# Designing a minibinder against a CID domain-containing protein

The surface in question is a stretch of helices and a neighbouring loop near the C-terminal end of the target, a CID domain-containing protein from Tylenchina. The sequence shown may be just one domain of that protein.

Target sequence: MDSEVMITFNKALLSVTESKAPISKQKIFDITKAAMNAIRYFKHVVLAIEKFLVKCRSEHKLSGLYVMDSILRQAKKQYKHKDVFAPRFAVNLQNTFTNILTCDTNDRLKVVRVINLWQANEIFKDEK

Starting binder sequence: MSEEEEELLQRLLEGFLGVLQSFEREFRRMVEAGASDDELERARRRRLRFFLRFFRFISNFVREFEQQ

Structure prediction before any mutation:
């Protein structure tokens, strides 16, 4: 059981590299659903996404960010203050964005637009 | 957004990436030098604060140009 939800999520995440950018809304939805189904393993889900963003080619960095963004927004909607994903992603946020910013130059403005949405929606808390 | 504004954004993002890569090198050196858990945690917090401040700066920069 436990390995099945993670196998499903990992296969869905890997499929990002199987299609041309931009990632389709349907694929983002499918990966997000798989991540939410695997919430008991949120640390493994976050790690898989961080590893994907480290290793993927520049053309897939934005797609990986869109998947990350979709998971963050869905988790905040579903769990609000009980959300485990945003606190977990925050641990390595700087390294994650270092890898995202190696995206194609044409994708950088779109990366900033995701940042704008995160600021507007207070996805990441800045306590101090 | 104008071509001039996009070019400025690209330069800012390149500079920001350089700073992030410098932080990664510094953190790696701290680990190799045997920095304590407290030292590593303080470095993480400092980097996160810089990162979030840069988020706000870039956010405002893009929003201002898109309102024109």
């Amino acid at each position: 059981m436990d390995s099945e939800v993670m196998i499903t999520f990992n296969k869905a995440l890997l499929s990002v590299t199987e299609s041309k950018a931009p990632i389709s809304k349907q694929k983002i939805f499918d990966i997000t659903k798989a991540a939410m189904n695997a919430i008991r393993y949120f640390k493994h889900v976050v790690l898989a996404i961080e590893k994907f963003l480290v290793k993927c080619r520049s053309e897939h960095k934005l797609s990986g960010l869109y998947v990350m963004d979709s998971i963050l927004r869905q988790a905040k909607k579903q769990y609000k203050h009980k959300d485990v994903f945003a606190p977990r992603f925050a641990v390595n946020l700087q390294n994650t964005f270092t890898n995202i910013l190696t995206c194609d130059t044409n994708d950088r403005l779109k990366v900033v637009r995701v940042i704008n949405l995160w600021q507007a929606n207070e996805i990441f808390k800045d306590e101090k | 957004m104008s071509e001039e504004e996009e070019e400025l954004l690209q330069r800012l993002l390149e500079g920001f990436l350089g700073v992030l890569q410098s932080f990664e090198r510094e953190f790696r050196r701290m680990v190799e030098a045997g920095a304590s858990d407290d030292e590593l945690e303080r470095a993480r917090r400092r980097r996160l604060r810089f990162f979030l401040r840069f988020f706000r700066f870039i956010s405002n920069f893009v929003r201002e140009f898109e309102q024109q």

All structures here are computed, and every effect on binding is a model's judgement of the interface, not a measurement.

The binder has 68 residues, and its swaps fall in helix 1 or helix 2. Residues numbered 90 and above belong to the target. Each candidate is made from, and compared with, the best design so far, called the baseline. The first baseline is the starting binder, which the model cannot place reliably on the target, so its contacts are unknown.

## 1. Q21M

Would Q21M, which trades a polar amide in helix 1 for a flexible hydrophobic side chain, be preferred over the baseline for engaging the target?

Prediction: No; neither is expected to bind better. The binder's placement stays uncertain, and the swap is dropped.

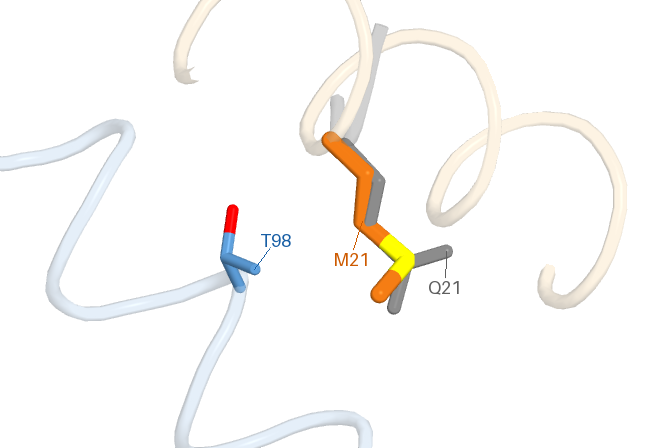
Binder swap Q21M near target T98, with the old side chain in gray, the new one in orange and the target in blue. The close-ups each come from a single predicted structure, whose polar contacts are dashed; the text goes by what most predictions agree on, which may be fewer bonds.

## 2. L17G/R47G/F57Y

Glycine replaces L17 in helix 1 and R47 in helix 2, while F57, also in helix 2, gains a hydroxyl. In the model, does this tighten or loosen the complex?

Prediction: Neither; modelled binding is about the same. No dependable arrangement emerges, and the baseline stays.

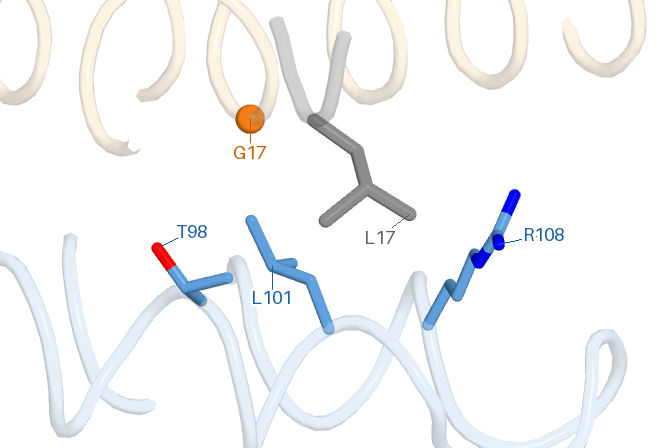
L17G with target T98, L101 and R108.

## 3. E14Q/F55L/S59A

Helix 1 loses the charge of E14, and helix 2 loses the ring of F55 and the hydroxyl of S59. Is this tolerated without loss of affinity?

Prediction: Yes, with computed affinity about level. That says little while neither design settles on the target, and the swaps are not kept.

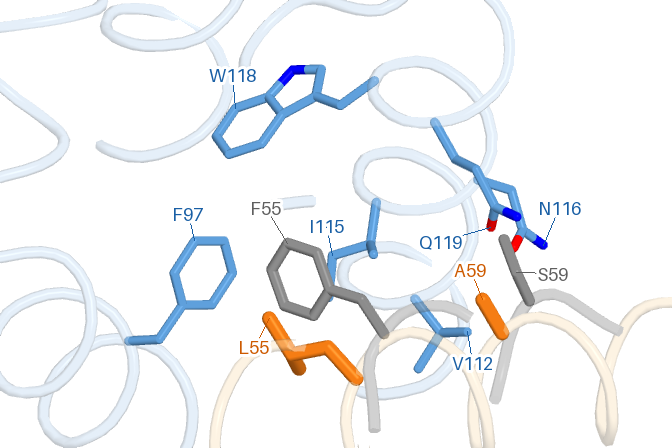
S59A and F55L with target F97, I115, N116 and W118.

## 4. L52V/R56K

In helix 2, L52 becomes a smaller hydrophobic residue and R56 a different positive one. Is the pair affinity-enhancing, affinity-reducing or affinity-neutral?

Prediction: Affinity-neutral in the model. These conservative swaps leave the binder's position unresolved and are set aside.

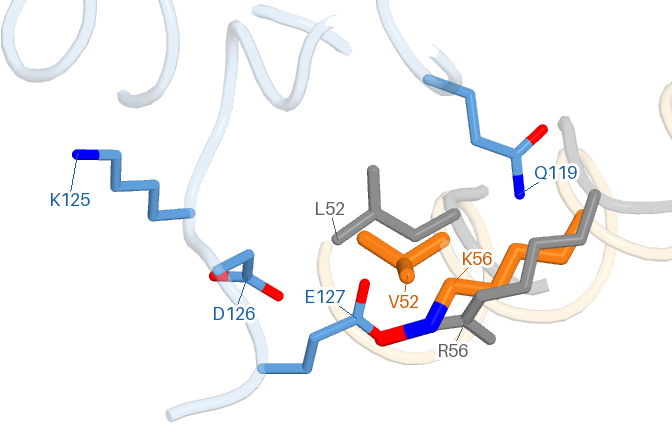
R56K and L52V with target Q119, K125, D126 and E127.

## 5. E6Q/F55Q

Glutamine replaces both acidic E6 in helix 1 and aromatic F55 in helix 2. Would this candidate be preferred over the baseline?

Prediction: No; predicted binding is similar. There are no trustworthy contacts to interpret, and the baseline stands.

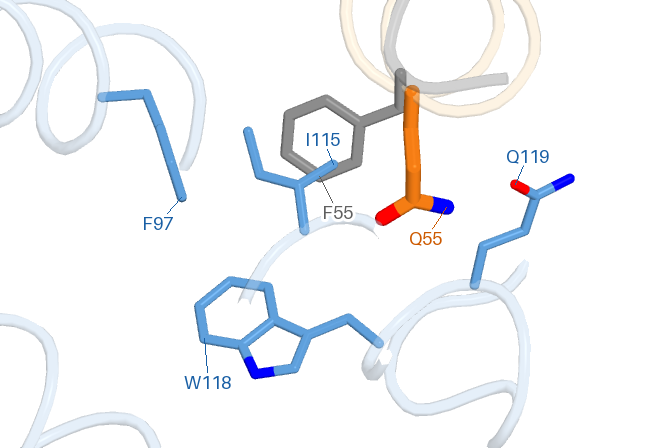
F55Q with target F97, I115, W118 and Q119.

## 6. L20A/I58L

L20A shortens a side chain in helix 1, and I58L moves a branch point in helix 2. Do they tighten or loosen the modelled complex?

Prediction: Neither. The model still finds no convincing fit, so the starting binder remains the baseline.

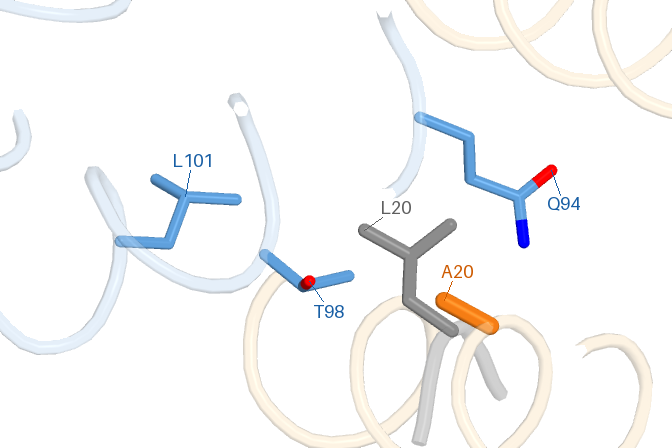
L20A with target Q94, T98 and L101.

## 7. R47G/V62T

In helix 2, R47 loses its long, charged side chain, and V62 trades a methyl for a hydroxyl. Is this tolerated without loss of affinity?

Prediction: Yes, and predicted affinity even improves. The binder now takes a definite position, with T62 hydrogen-bonding to target N116 and G47 grazing target Q94. The new bond plausibly helps, since R47G brings no gain in candidate 2, but neither swap is tested alone. Both enter the baseline.

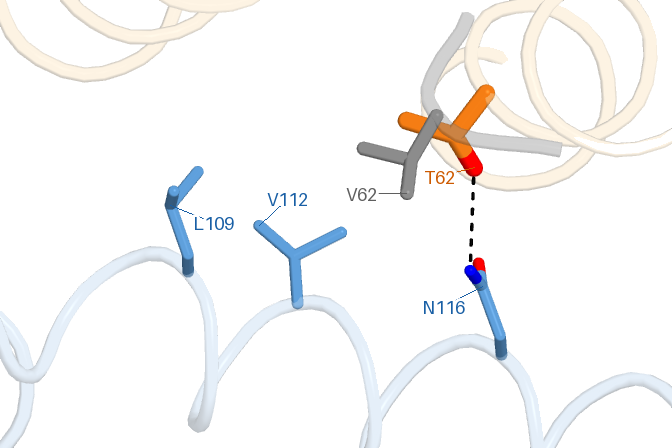
V62T with target L109, V112 and N116.

## 8. L20Q/F23L/F55M

In helix 1, L20 rests against target Q94, F97 and T98, and F23 against Q94. In helix 2, F55 meets target F97, I115 and W118. How should L20Q/F23L/F55M be categorised?

Prediction: Affinity-neutral as computed, so the baseline stays. Q20 hydrogen-bonds to target Q94 and keeps T98 but leaves F97. L23 only brushes Q94, and M55 retains just I115. The polar bond and fresh packing by binder L17 and F51 may offset the losses.

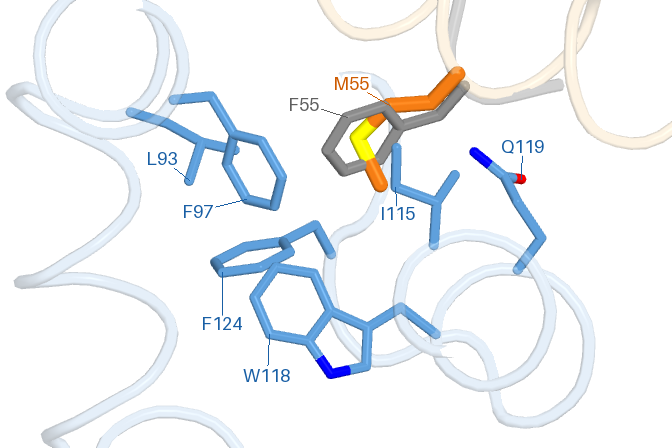
F55M with target F97, I115, W118 and Q119.

## 9. L48I

L48 in helix 2 lies against target A90 and L93. Would its isomer isoleucine be preferred for engaging the target?

Prediction: No; neither is predicted to bind better. I48 gives up that packing and makes a backbone hydrogen bond to target Q94, while binder L17 reaches target L101. The exchange appears even, and leucine stays.

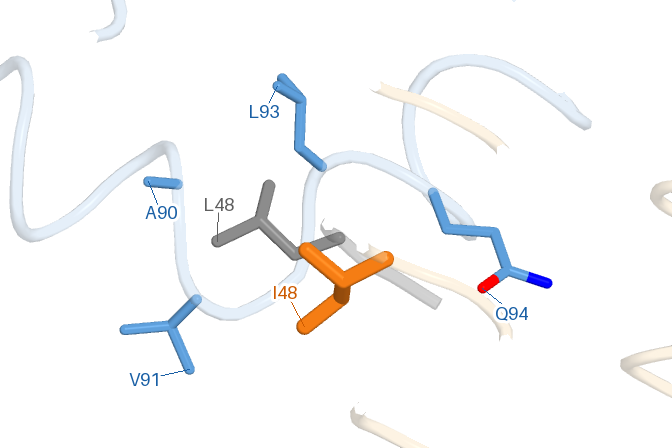
L48I with target A90, V91, L93 and Q94.

## 10. G47S/S59T

In helix 2, G47 skims target Q94, while S59 hydrogen-bonds to target N116 and leans on Q119. Does G47S/S59T tighten or loosen the modelled complex?

Prediction: Neither, and the swaps are dropped. S47 contacts and hydrogen-bonds to Q94, and T59 keeps the N116 bond while shifting its packing to that residue. An added hydrogen bond may gain little when it replaces bonds to water.

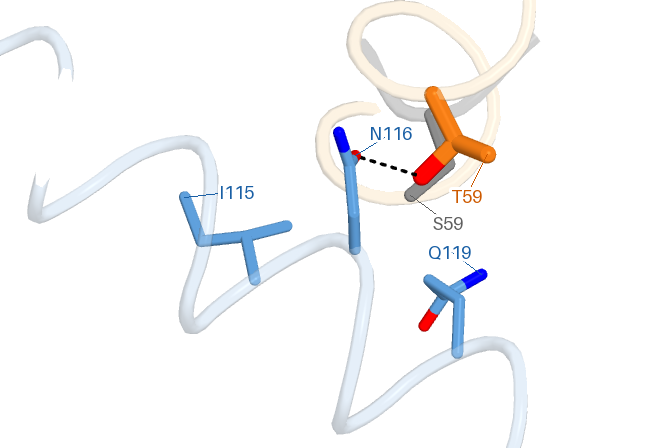
S59T with target I115, N116 and Q119.

## 11. F55Q

The ring of F55 in helix 2 sits against target F97, I115 and W118. Is polar glutamine tolerated here without loss of affinity?

Prediction: Yes, and predicted affinity improves greatly, making this the new baseline. Q55 lies against target W118 and Q119. Binder F51 gains contact with W118, R44 meets target V91, and L20 adds a backbone hydrogen bond to target Q94, although binder S59 and L9 lose contacts.

Glutamine may suit the polar rim of this patch while making room for F51. The same swap brings no gain in candidate 5, alongside E6Q, so its benefit may require an already seated binder.

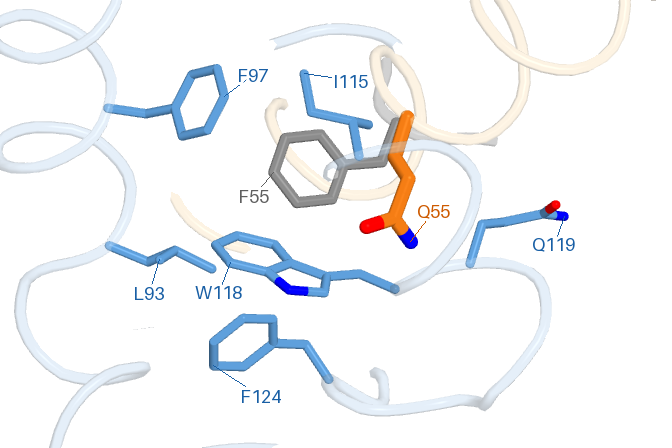
F55Q with target L93, F97, I115, W118, Q119 and F124.

## 12. L20I

L20 in helix 1 contacts target Q94, F97 and T98, with a backbone hydrogen bond to Q94. Does L20I count as enhancing, reducing or neutral?

Prediction: Strongly affinity-reducing in the model, so leucine stays. I20 loses F97 and the backbone bond. Because Q20 also leaves F97 in candidate 8 without a net penalty, that loss may not be the whole explanation. Isoleucine's branch next to the backbone may disturb how the helix sits.

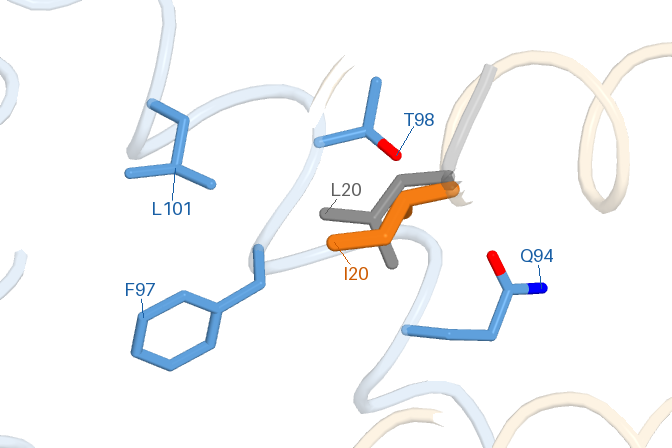
L20I with target Q94, F97, T98 and L101.

## 13. E24V

E24 in helix 1 makes only glancing contact with target Q94, N95 and T98. Would an uncharged valine be preferred?

Prediction: No; expected binding is about equal, and the baseline holds. V24 settles against Q94 and N95, but contacts elsewhere are both gained and lost, including the loss of binder R44's hydrogen bond to target N92. The changes seem to cancel.

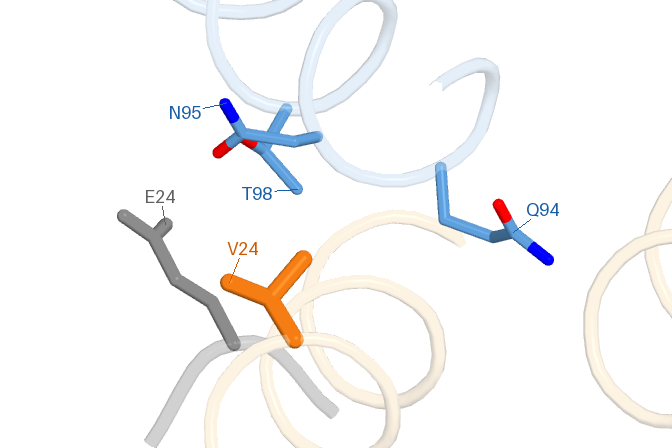
E24V with target Q94, N95 and T98.

## 14. F16M/R56K/I58L

F16 in helix 1 has no consistent target partner. In helix 2, R56 just reaches target Q119, and I58 grazes target V112 and N116. Do these swaps tighten or loosen the modelled complex?

Prediction: Neither, and none is kept. M16 and K56 remain peripheral. L58 takes up contact with target I115 as binder F54 loses it, and Q55 hydrogen-bonds to the I115 backbone. Packing may simply be redistributed.

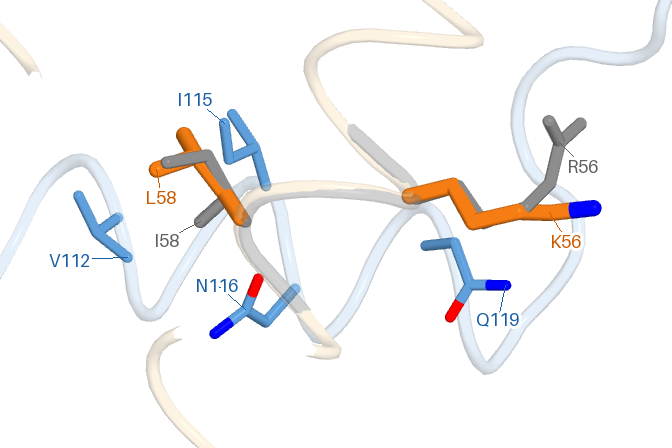
I58L and R56K with target V112, I115, N116 and Q119.

## 15. E6R/L17V/L20Y

Along helix 1, E6 touches target L109, L17 meets T98 and L101, and L20 covers Q94, F97 and T98. Is E6R/L17V/L20Y tolerated without loss of affinity?

Prediction: No, predicted affinity falls sharply, and the candidate is discarded. R6 still touches L109, V17 keeps only L101, and Y20 extends to L101 but lacks the backbone bond to Q94. The bulky ring may displace the helix, though the charge reversal or shorter valine could also be responsible.

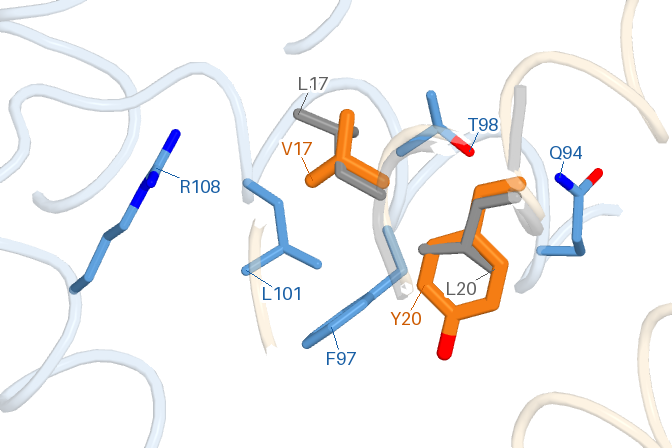
L20Y and L17V with target Q94, F97, T98 and L101.

## 16. L9M/R44M/Q55E

L9 in helix 1 contacts target L109. In helix 2, R44 lies on target V91 and hydrogen-bonds to N92, while Q55 meets W118 and Q119. Which category fits L9M/R44M/Q55E?

Prediction: Strongly affinity-reducing as computed, so the baseline stays. The model can no longer place the binder reliably. Methionine cannot reproduce arginine's side-chain hydrogen bonding, and glutamate brings a charge beside hydrophobic target residues. Either could matter, but no swap is isolated.

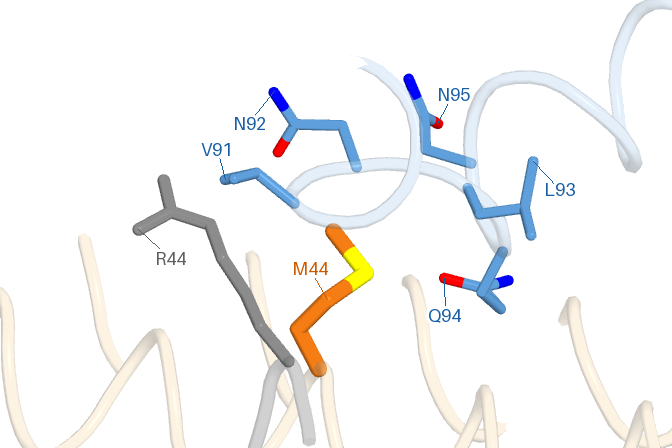
R44M, laid onto the earlier design's pose, with target V91, N92 and Q94.

## 17. F23Y/F54M/R56K

F23 in helix 1 rests on target Q94. In helix 2, F54 contacts target I115, and R56 brushes Q119. Would F23Y/F54M/R56K be preferred over the baseline?

Prediction: Yes, it is predicted to bind better, and all three swaps are carried forward. Y23 and K56 keep their predecessors' contacts, while M54 turns to target F97. Binder Q55 gains a hydrogen bond to the I115 backbone, and L17 leaves target T98.

Flexible methionine may fit the hydrophobic patch better, though its contribution is not isolated. R56K and the Q55 bond also appear in candidate 14 without a net gain.

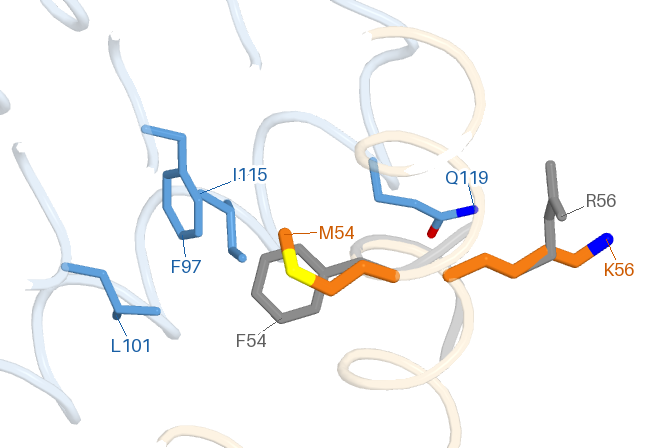
F54M and R56K with target F97, L101, I115 and Q119.

## 18. L17M/L52E

L17 in helix 1 touches target L101, and L52 in helix 2 lies along the target loop at F124, K125 and D126. Does L17M/L52E tighten or loosen the modelled complex?

Prediction: It loosens the modelled complex greatly, and the swaps are dropped. The binder's placement becomes uncertain, leaving no contacts to explain the result. Glutamate may be unwelcome beside hydrophobic F124 and acidic D126, but L17M could contribute too.

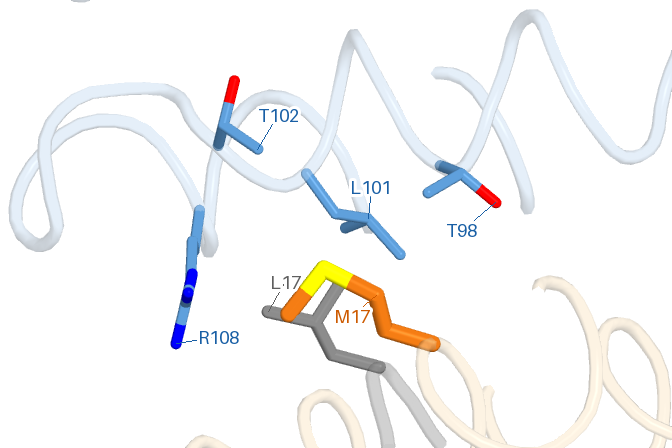
L17M with target T98, L101, T102 and R108.

## What does this target want from a binder?

The best design is candidate 17, which carries F23Y/R47G/F54M/F55Q/R56K/V62T. It has a confidently modelled interface and is predicted to bind far better than the start.

Final binder sequence: MSEEEEELLQRLLEGFLGVLQSYEREFRRMVEAGASDDELERARRRGLRFFLRMQKFISNFTREFEQQ

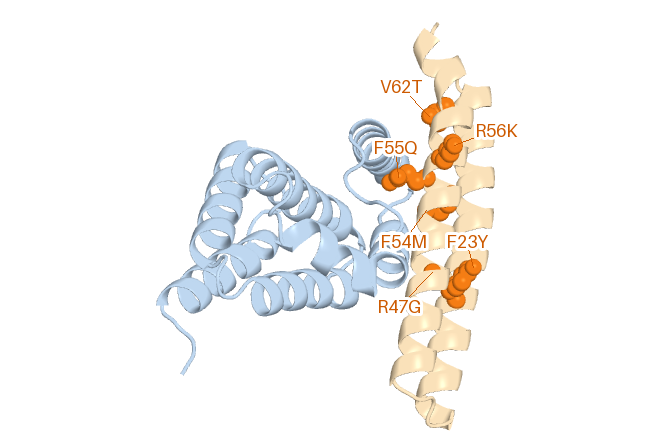
The whole final complex, with the target in pale blue, the binder in pale orange and side chains that differ from the start as orange spheres.

The predictions favor a hydrophobic centre built from both binder helices. On helix 1, L9 and L13 cover target V112, L17 meets L101, and L20 fits against Q94, F97 and T98. On helix 2, L48, F51 and M54 together cover target A90, L93, F97 and W118, while I58 meets V112 and L52 lies along the loop.

Around that centre, they favor polar side chains with matching partners. The clearest case is neutral glutamine at binder position 55, beside target W118 and Q119 and bonded to the I115 backbone. The small hydroxyl residues T62 and S59 bond to target N116 and Q119, respectively. Binder Q10 hydrogen-bonds to target R108 and E14 forms a salt bridge with it, although neither position is tested alone.

The predictions argue against isoleucine at binder position 20 and against keeping phenylalanine at 55. More tentatively, because these swaps come in groups, they disfavor tyrosine at 20, negative charge at 52 or 55, and losing arginine at 44. Extra contacts at binder positions 24 and 47 bring no computed gain, which suggests that the fit of the central patch and its polar rim matters more than added contact at the edges.